The starting design was an 84-residue minibinder whose three helices lay against a polyketide cyclase from Archangiaceae.

Target sequence: MALEFTVRKEIAASPERVFDALKDLDAASRWMPNFVGIEKLTPGRFGVGTKWRETRRMFGRDASELFEVTGLEPSKSLELYVDGTQGSSKRGHYRFRYRLEPSGGKTALTMEAEIGGMGFILELFGRFLLGSFKKAIISDLEAMAGYIEGSKKA

Starting binder: PPLDASGMTAAEREASDRQLSKDYKELMRLQEKLFAEMRAELRAAGGAPPPIPRRVLRGIQKTPDFRELQRLHRRLMAAEEKRQ

The binder covered two patches. The early part of helix 1 and the late part of helix 3 surrounded a target loop carrying F59 and G60. All three helices also met a largely hydrophobic helical stretch of the target, including F120, L124, F125 and F128. The structures and every shift in binding described here were computed, and none was checked by experiment.

## Mutant 1: M77S

Binder M77, in helix 3, rested against target F59 and S132. Computationally, the binder carrying M77S bound less well than the parent, here the starting design. No reliable bound structure emerged, but serine was probably too short to replace methionine beside the target ring.

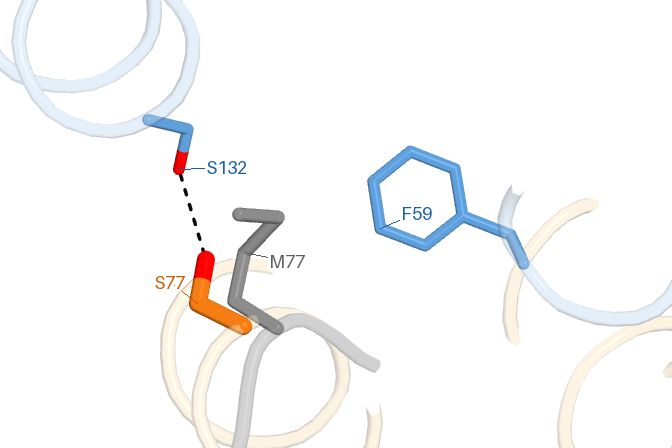
M77S beside target F59 and S132, with the old side chain gray, the new one orange and target residues blue. Dashes in these pictures mark polar contacts in a single prediction; the discussion ignores those that don't recur across predictions.

## Mutant 2: L20F

Binder L20 touched target F59 from helix 1. If L20F were tested, it would be expected to come out behind the parent. The mutant could not be placed with confidence, though a rigid aromatic ring may have crowded the target loop.

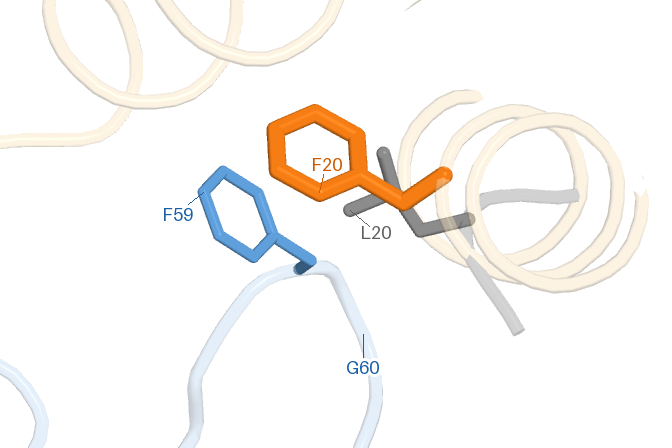
L20F with target F59 and G60.

## Mutant 3: M77Q

This substitution put glutamine where binder M77 had met target F59 and S132. Scored against the target, M77Q showed a predicted loss in affinity. Its binding geometry was uncertain. Glutamine is about as long as methionine, which suggested that the site needed hydrophobic character as well as reach.

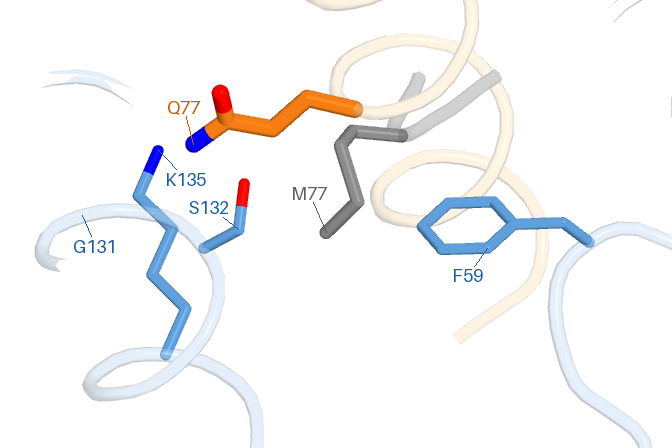
M77Q with target F59, G131, S132 and K135.

## Mutant 4: D17Q and L42M

In helix 1, binder D17 formed a salt bridge with target R57 and touched G60, while binder L42 met target F120. With D17Q and L42M, the binder was predicted to hold the target less firmly. There was no dependable structure to inspect. Losing the charge pair was a plausible cause, but neither substitution was tried alone.

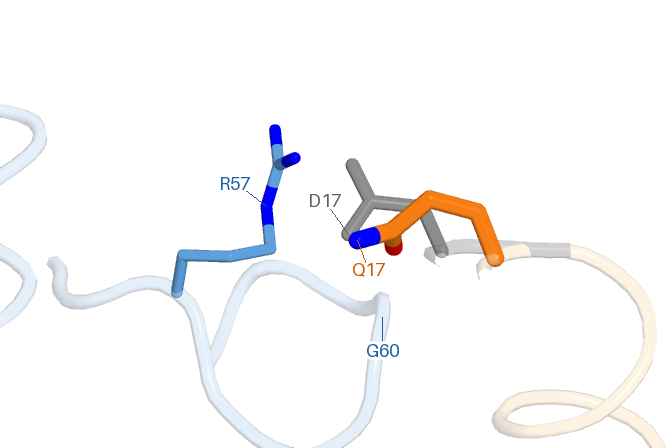
D17Q near target R57 and G60.

## Mutant 5: L57M and L76V

Binder L57, in helix 2, lay against target E123 and L124, and binder L76, in helix 3, against target F59. L57M with L76V gave a binder computed to be on par with the parent, which stayed in place. Both new side chains kept those partners, as conservative swaps often do. Binder S21 gained contact with target G60, while binder Q61 and H73 lost their hydrogen bonds to the target.

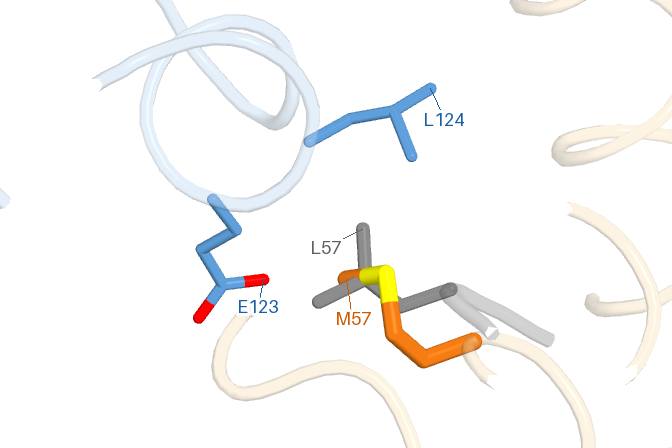
L57M beside target E123 and L124.

## Mutant 6: Q31I and M77R

Binder Q31, in helix 1, touched target F125, and binder M77 touched target F59 and S132. The thing to know about Q31I with M77R is that the pair was predicted to weaken the interaction. No trustworthy complex was obtained. Arginine fit the pattern of polar residues faring poorly at position 77, although Q31I could also have contributed.

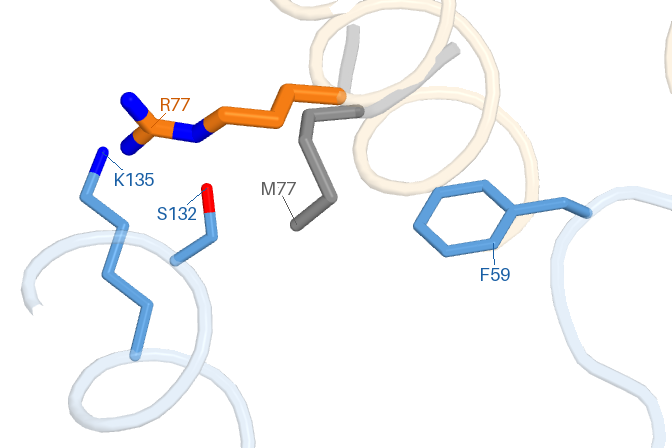
M77R with target F59, S132 and K135.

## Mutant 7: D17G and E80L

Binder D17 paired with target R57, while binder E80, in helix 3, touched target F59 and hydrogen-bonded to its backbone. In the calculations, the binder carrying D17G and E80L compared unfavorably with the parent. Its placement was unresolved. Neither replacement side chain can make those polar bonds, and glycine tends to destabilize helices, so either could have loosened the grip on the loop.

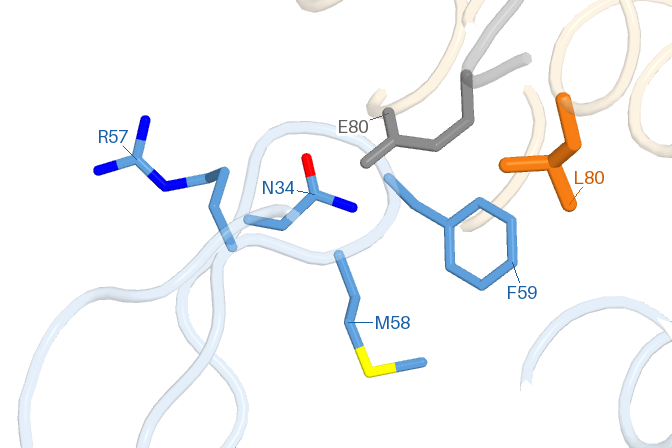
E80L with target N34, R57, M58 and F59.

## Mutant 8: L42I and L69F

Binder L42 contacted target F120, and binder L69, in helix 3, contacted target F125 and F128. If tested, L42I with L69F would be expected to finish level with the parent, and the pair was not carried forward. The contacts were unchanged, suggesting that both sites tolerated another hydrophobic shape.

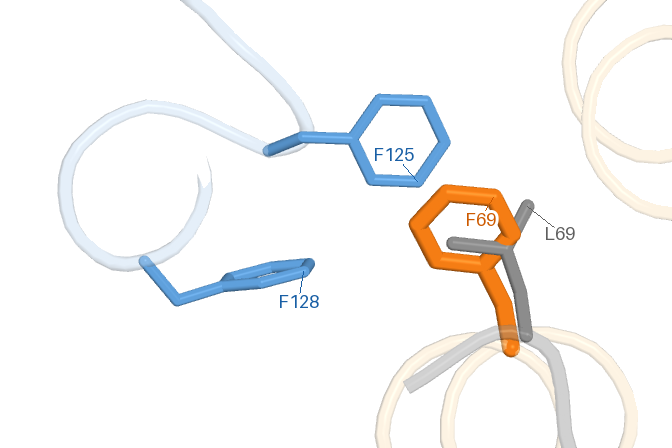
L69F beside target F125 and F128.

## Mutant 9: D17K and L34K

Both sites lay in binder helix 1, where D17 bridged to target R57 and L34 leaned on target F125. The D17K and L34K variant registered a computed loss in affinity. It gave no convincing bound arrangement. One lysine probably faced repulsion from target R57, while the other brought a charge to a hydrophobic contact.

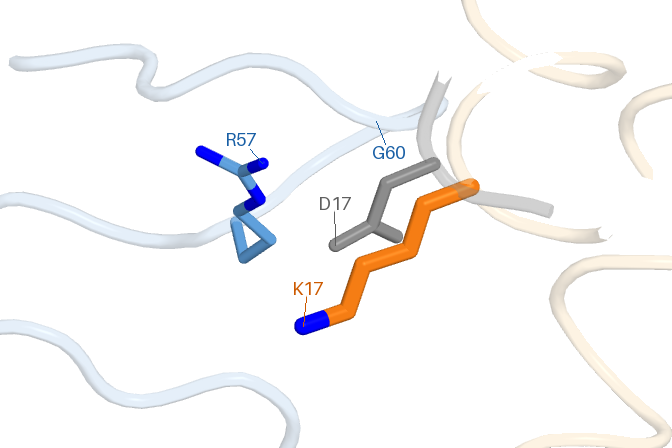
D17K near target R57 and G60.

## Mutant 10: Y24F

Binder Y24, in helix 1, sat against target F59 and R61. With Y24F, the modelled binder held the target about as firmly, and the parent was retained. Phenylalanine kept both contacts, so the ring seemed to matter more than the hydroxyl.

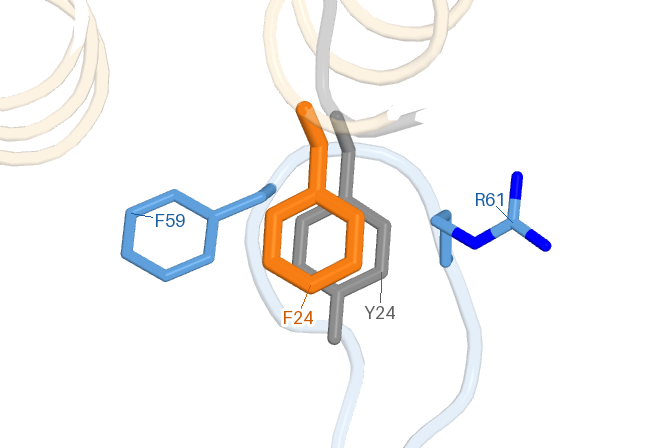
Y24F with target F59 and R61.

## Mutant 11: F35V

Binder F35, in helix 1, pressed against target R91, I121 and F125. F35V was predicted to make a far better binder, and this mutant became the parent. The valine contacted target F120, as did binder R39 one turn along. The bulky phenylalanine may have kept helix 1 from settling against this part of the target.

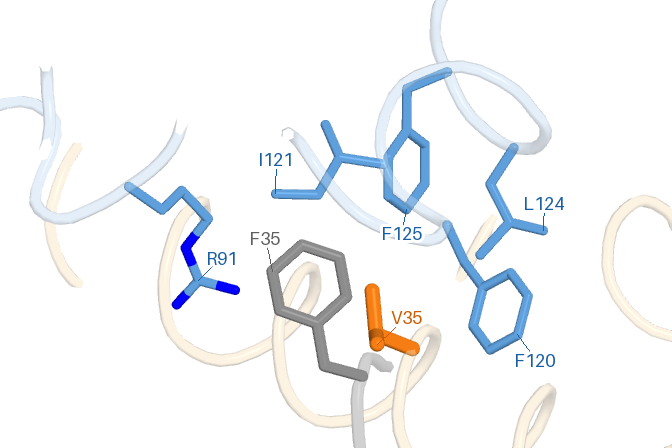
F35V with target R91, F120, I121, L124 and F125.

## Mutant 12: L57A

In the new parent, binder L57 touched target L124. The main point about L57A is that it strengthened the computed interaction, so it was kept alongside F35V. Alanine only grazed target E123 and L124. Binder M38 gained contact with target E123, while binder loop residue I52 came away from target F120 and E123. A smaller side chain may have let the helices seat differently, though the contacts alone did not explain the gain.

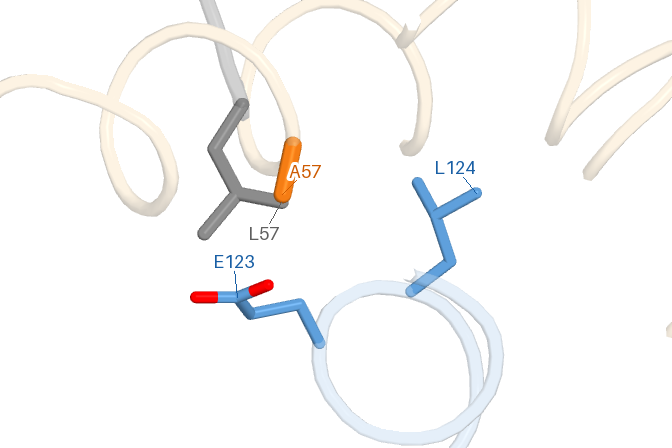
L57A beside target E123 and L124.

## Mutant 13: Q31M and A57Y

Binder Q31 now touched target I121 and F125, and binder A57 skimmed target E123 and L124. Computationally, the binder carrying Q31M and A57Y bound less favorably than the parent. Methionine kept the same neighbors and tyrosine lay on target L124. Binder I52 regained its contacts, but binder M38 lost target E123, and binder Q61 lost its hydrogen bond to the target L124 backbone. Bulk at position 57 may have undone the previous adjustment, though Q31M was not ruled out.

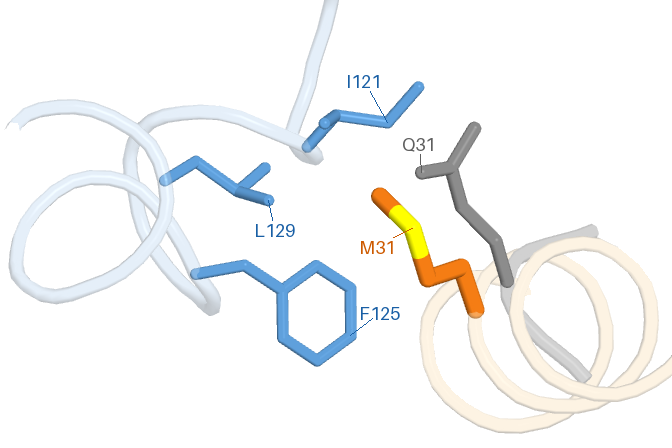
Q31M with target I121, F125 and L129.

## Mutant 14: M38G

Binder M38 reached from helix 1 across target F120, E123 and L124. In an experiment, M38G would be expected to trail the parent. Glycine hardly reached target F120, and binder L42 lost its contact with that ring too. The substitution probably left a gap in the interface and may also have softened the helix.

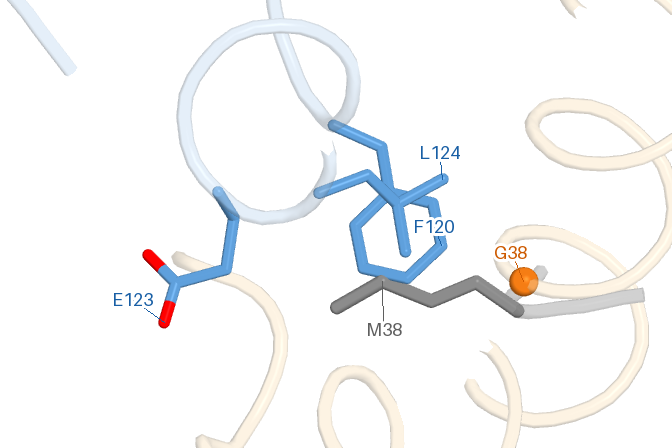
M38G with target F120, E123 and L124.

## Mutant 15: A57Q and E81V

Binder A57 made only glancing contact with target E123 and L124, while binder E81, in helix 3, formed a salt bridge with target K135. Assessed against the target, A57Q with E81V showed a predicted drop in affinity. Glutamine hydrogen-bonded to the target E123 backbone, but valine found no lasting partner. Binder I52 again recovered its contacts as binder M38 lost target E123. The missing salt bridge, the larger residue at 57, or both could have been responsible.

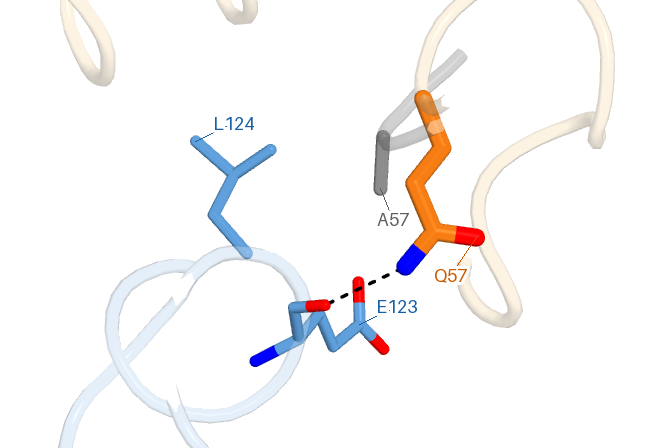
A57Q beside target E123 and L124.

## Mutant 16: L20S and L69W

Binder L20 touched target F59 and G60, and binder L69 touched target F125 and F128. With L20S and L69W, the binder was predicted to hold the target more firmly, and both joined the parent. Serine still met target F59, while tryptophan kept both phenylalanines and added target L129. Binder A57 settled onto target L124, although binder Q31 lost target I121 and binder H73 lost target F128. Wider coverage by tryptophan was a plausible explanation, as was extra room at the loop, and the two were not separated.

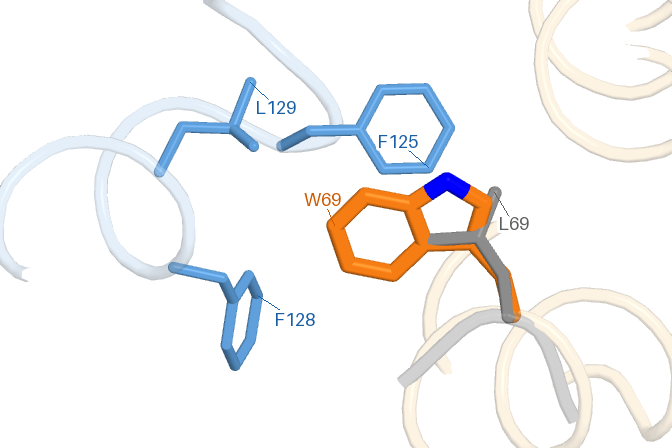
L69W with target F125, F128 and L129.

## Mutant 17: S20W and H73F

Binder S20 contacted target F59, while binder H73, in helix 3, touched target L129 and hydrogen-bonded to target S132. S20W with H73F was computed to make a poorer binder than the parent. Tryptophan stayed on target F59, and phenylalanine met target F128 and L129 without the hydrogen bond. Binder R83 gained contact with target F59, but binder D17 lost target R57 and G60, and binder S21 lost its backbone hydrogen bond to target F59. As with L20F, a large ring at position 20 may have disturbed the fit around the loop, though H73F could have added to the cost.

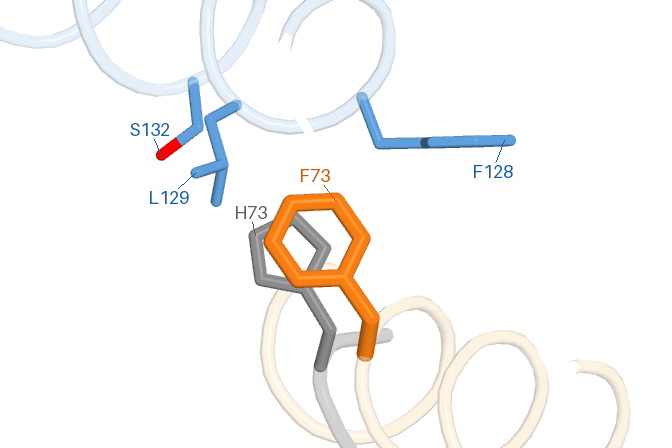
H73F with target F128, L129 and S132.

## The final design

The best design was mutant 16, which carried L20S, F35V, L57A and L69W. It was predicted to bind far better than the starting design, and its interface was modelled with confidence.

Final binder: PPLDASGMTAAEREASDRQSSKDYKELMRLQEKLVAEMRAELRAAGGAPPPIPRRVARGIQKTPDFREWQRLHRRLMAAEEKRQ

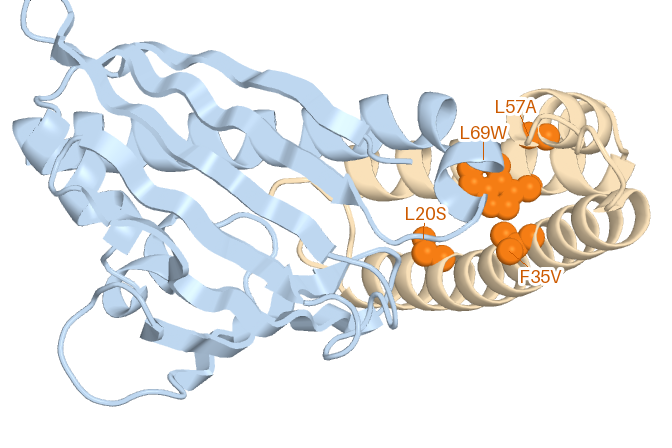
The whole final complex, with the target pale blue, the binder pale orange and side chains that differ from the start as orange spheres.

## What this target wants

On the target's helical patch, the predictions favored hydrophobic side chains sized to their sites. Valine in place of phenylalanine at binder position 35 gave the largest gain, and alanine helped at 57. Binder M38, however, seemed to need its reach across target F120, E123 and L124. Position 69 accepted aromatic rings, with tryptophan spanning target F125, F128 and L129 in the best design.

Around target F59, the predictions favored methionine at binder position 77, either tyrosine or phenylalanine at 24, and a modest side chain at 20. The best design also kept salt bridges from binder D17 to target R57 and from binder E81 to target K135. Its hydrogen bonds ran from binder S21, Q61 and E80 to the target backbone, and from binder H73 to target S132.

The predictions argued against polar residues at binder position 77, glycine at 38 and large rings at 20. Removing the acids at 17, 80 or 81, putting lysine at 34, or restoring bulk at 57 also looked unfavorable, although that evidence came only from paired substitutions.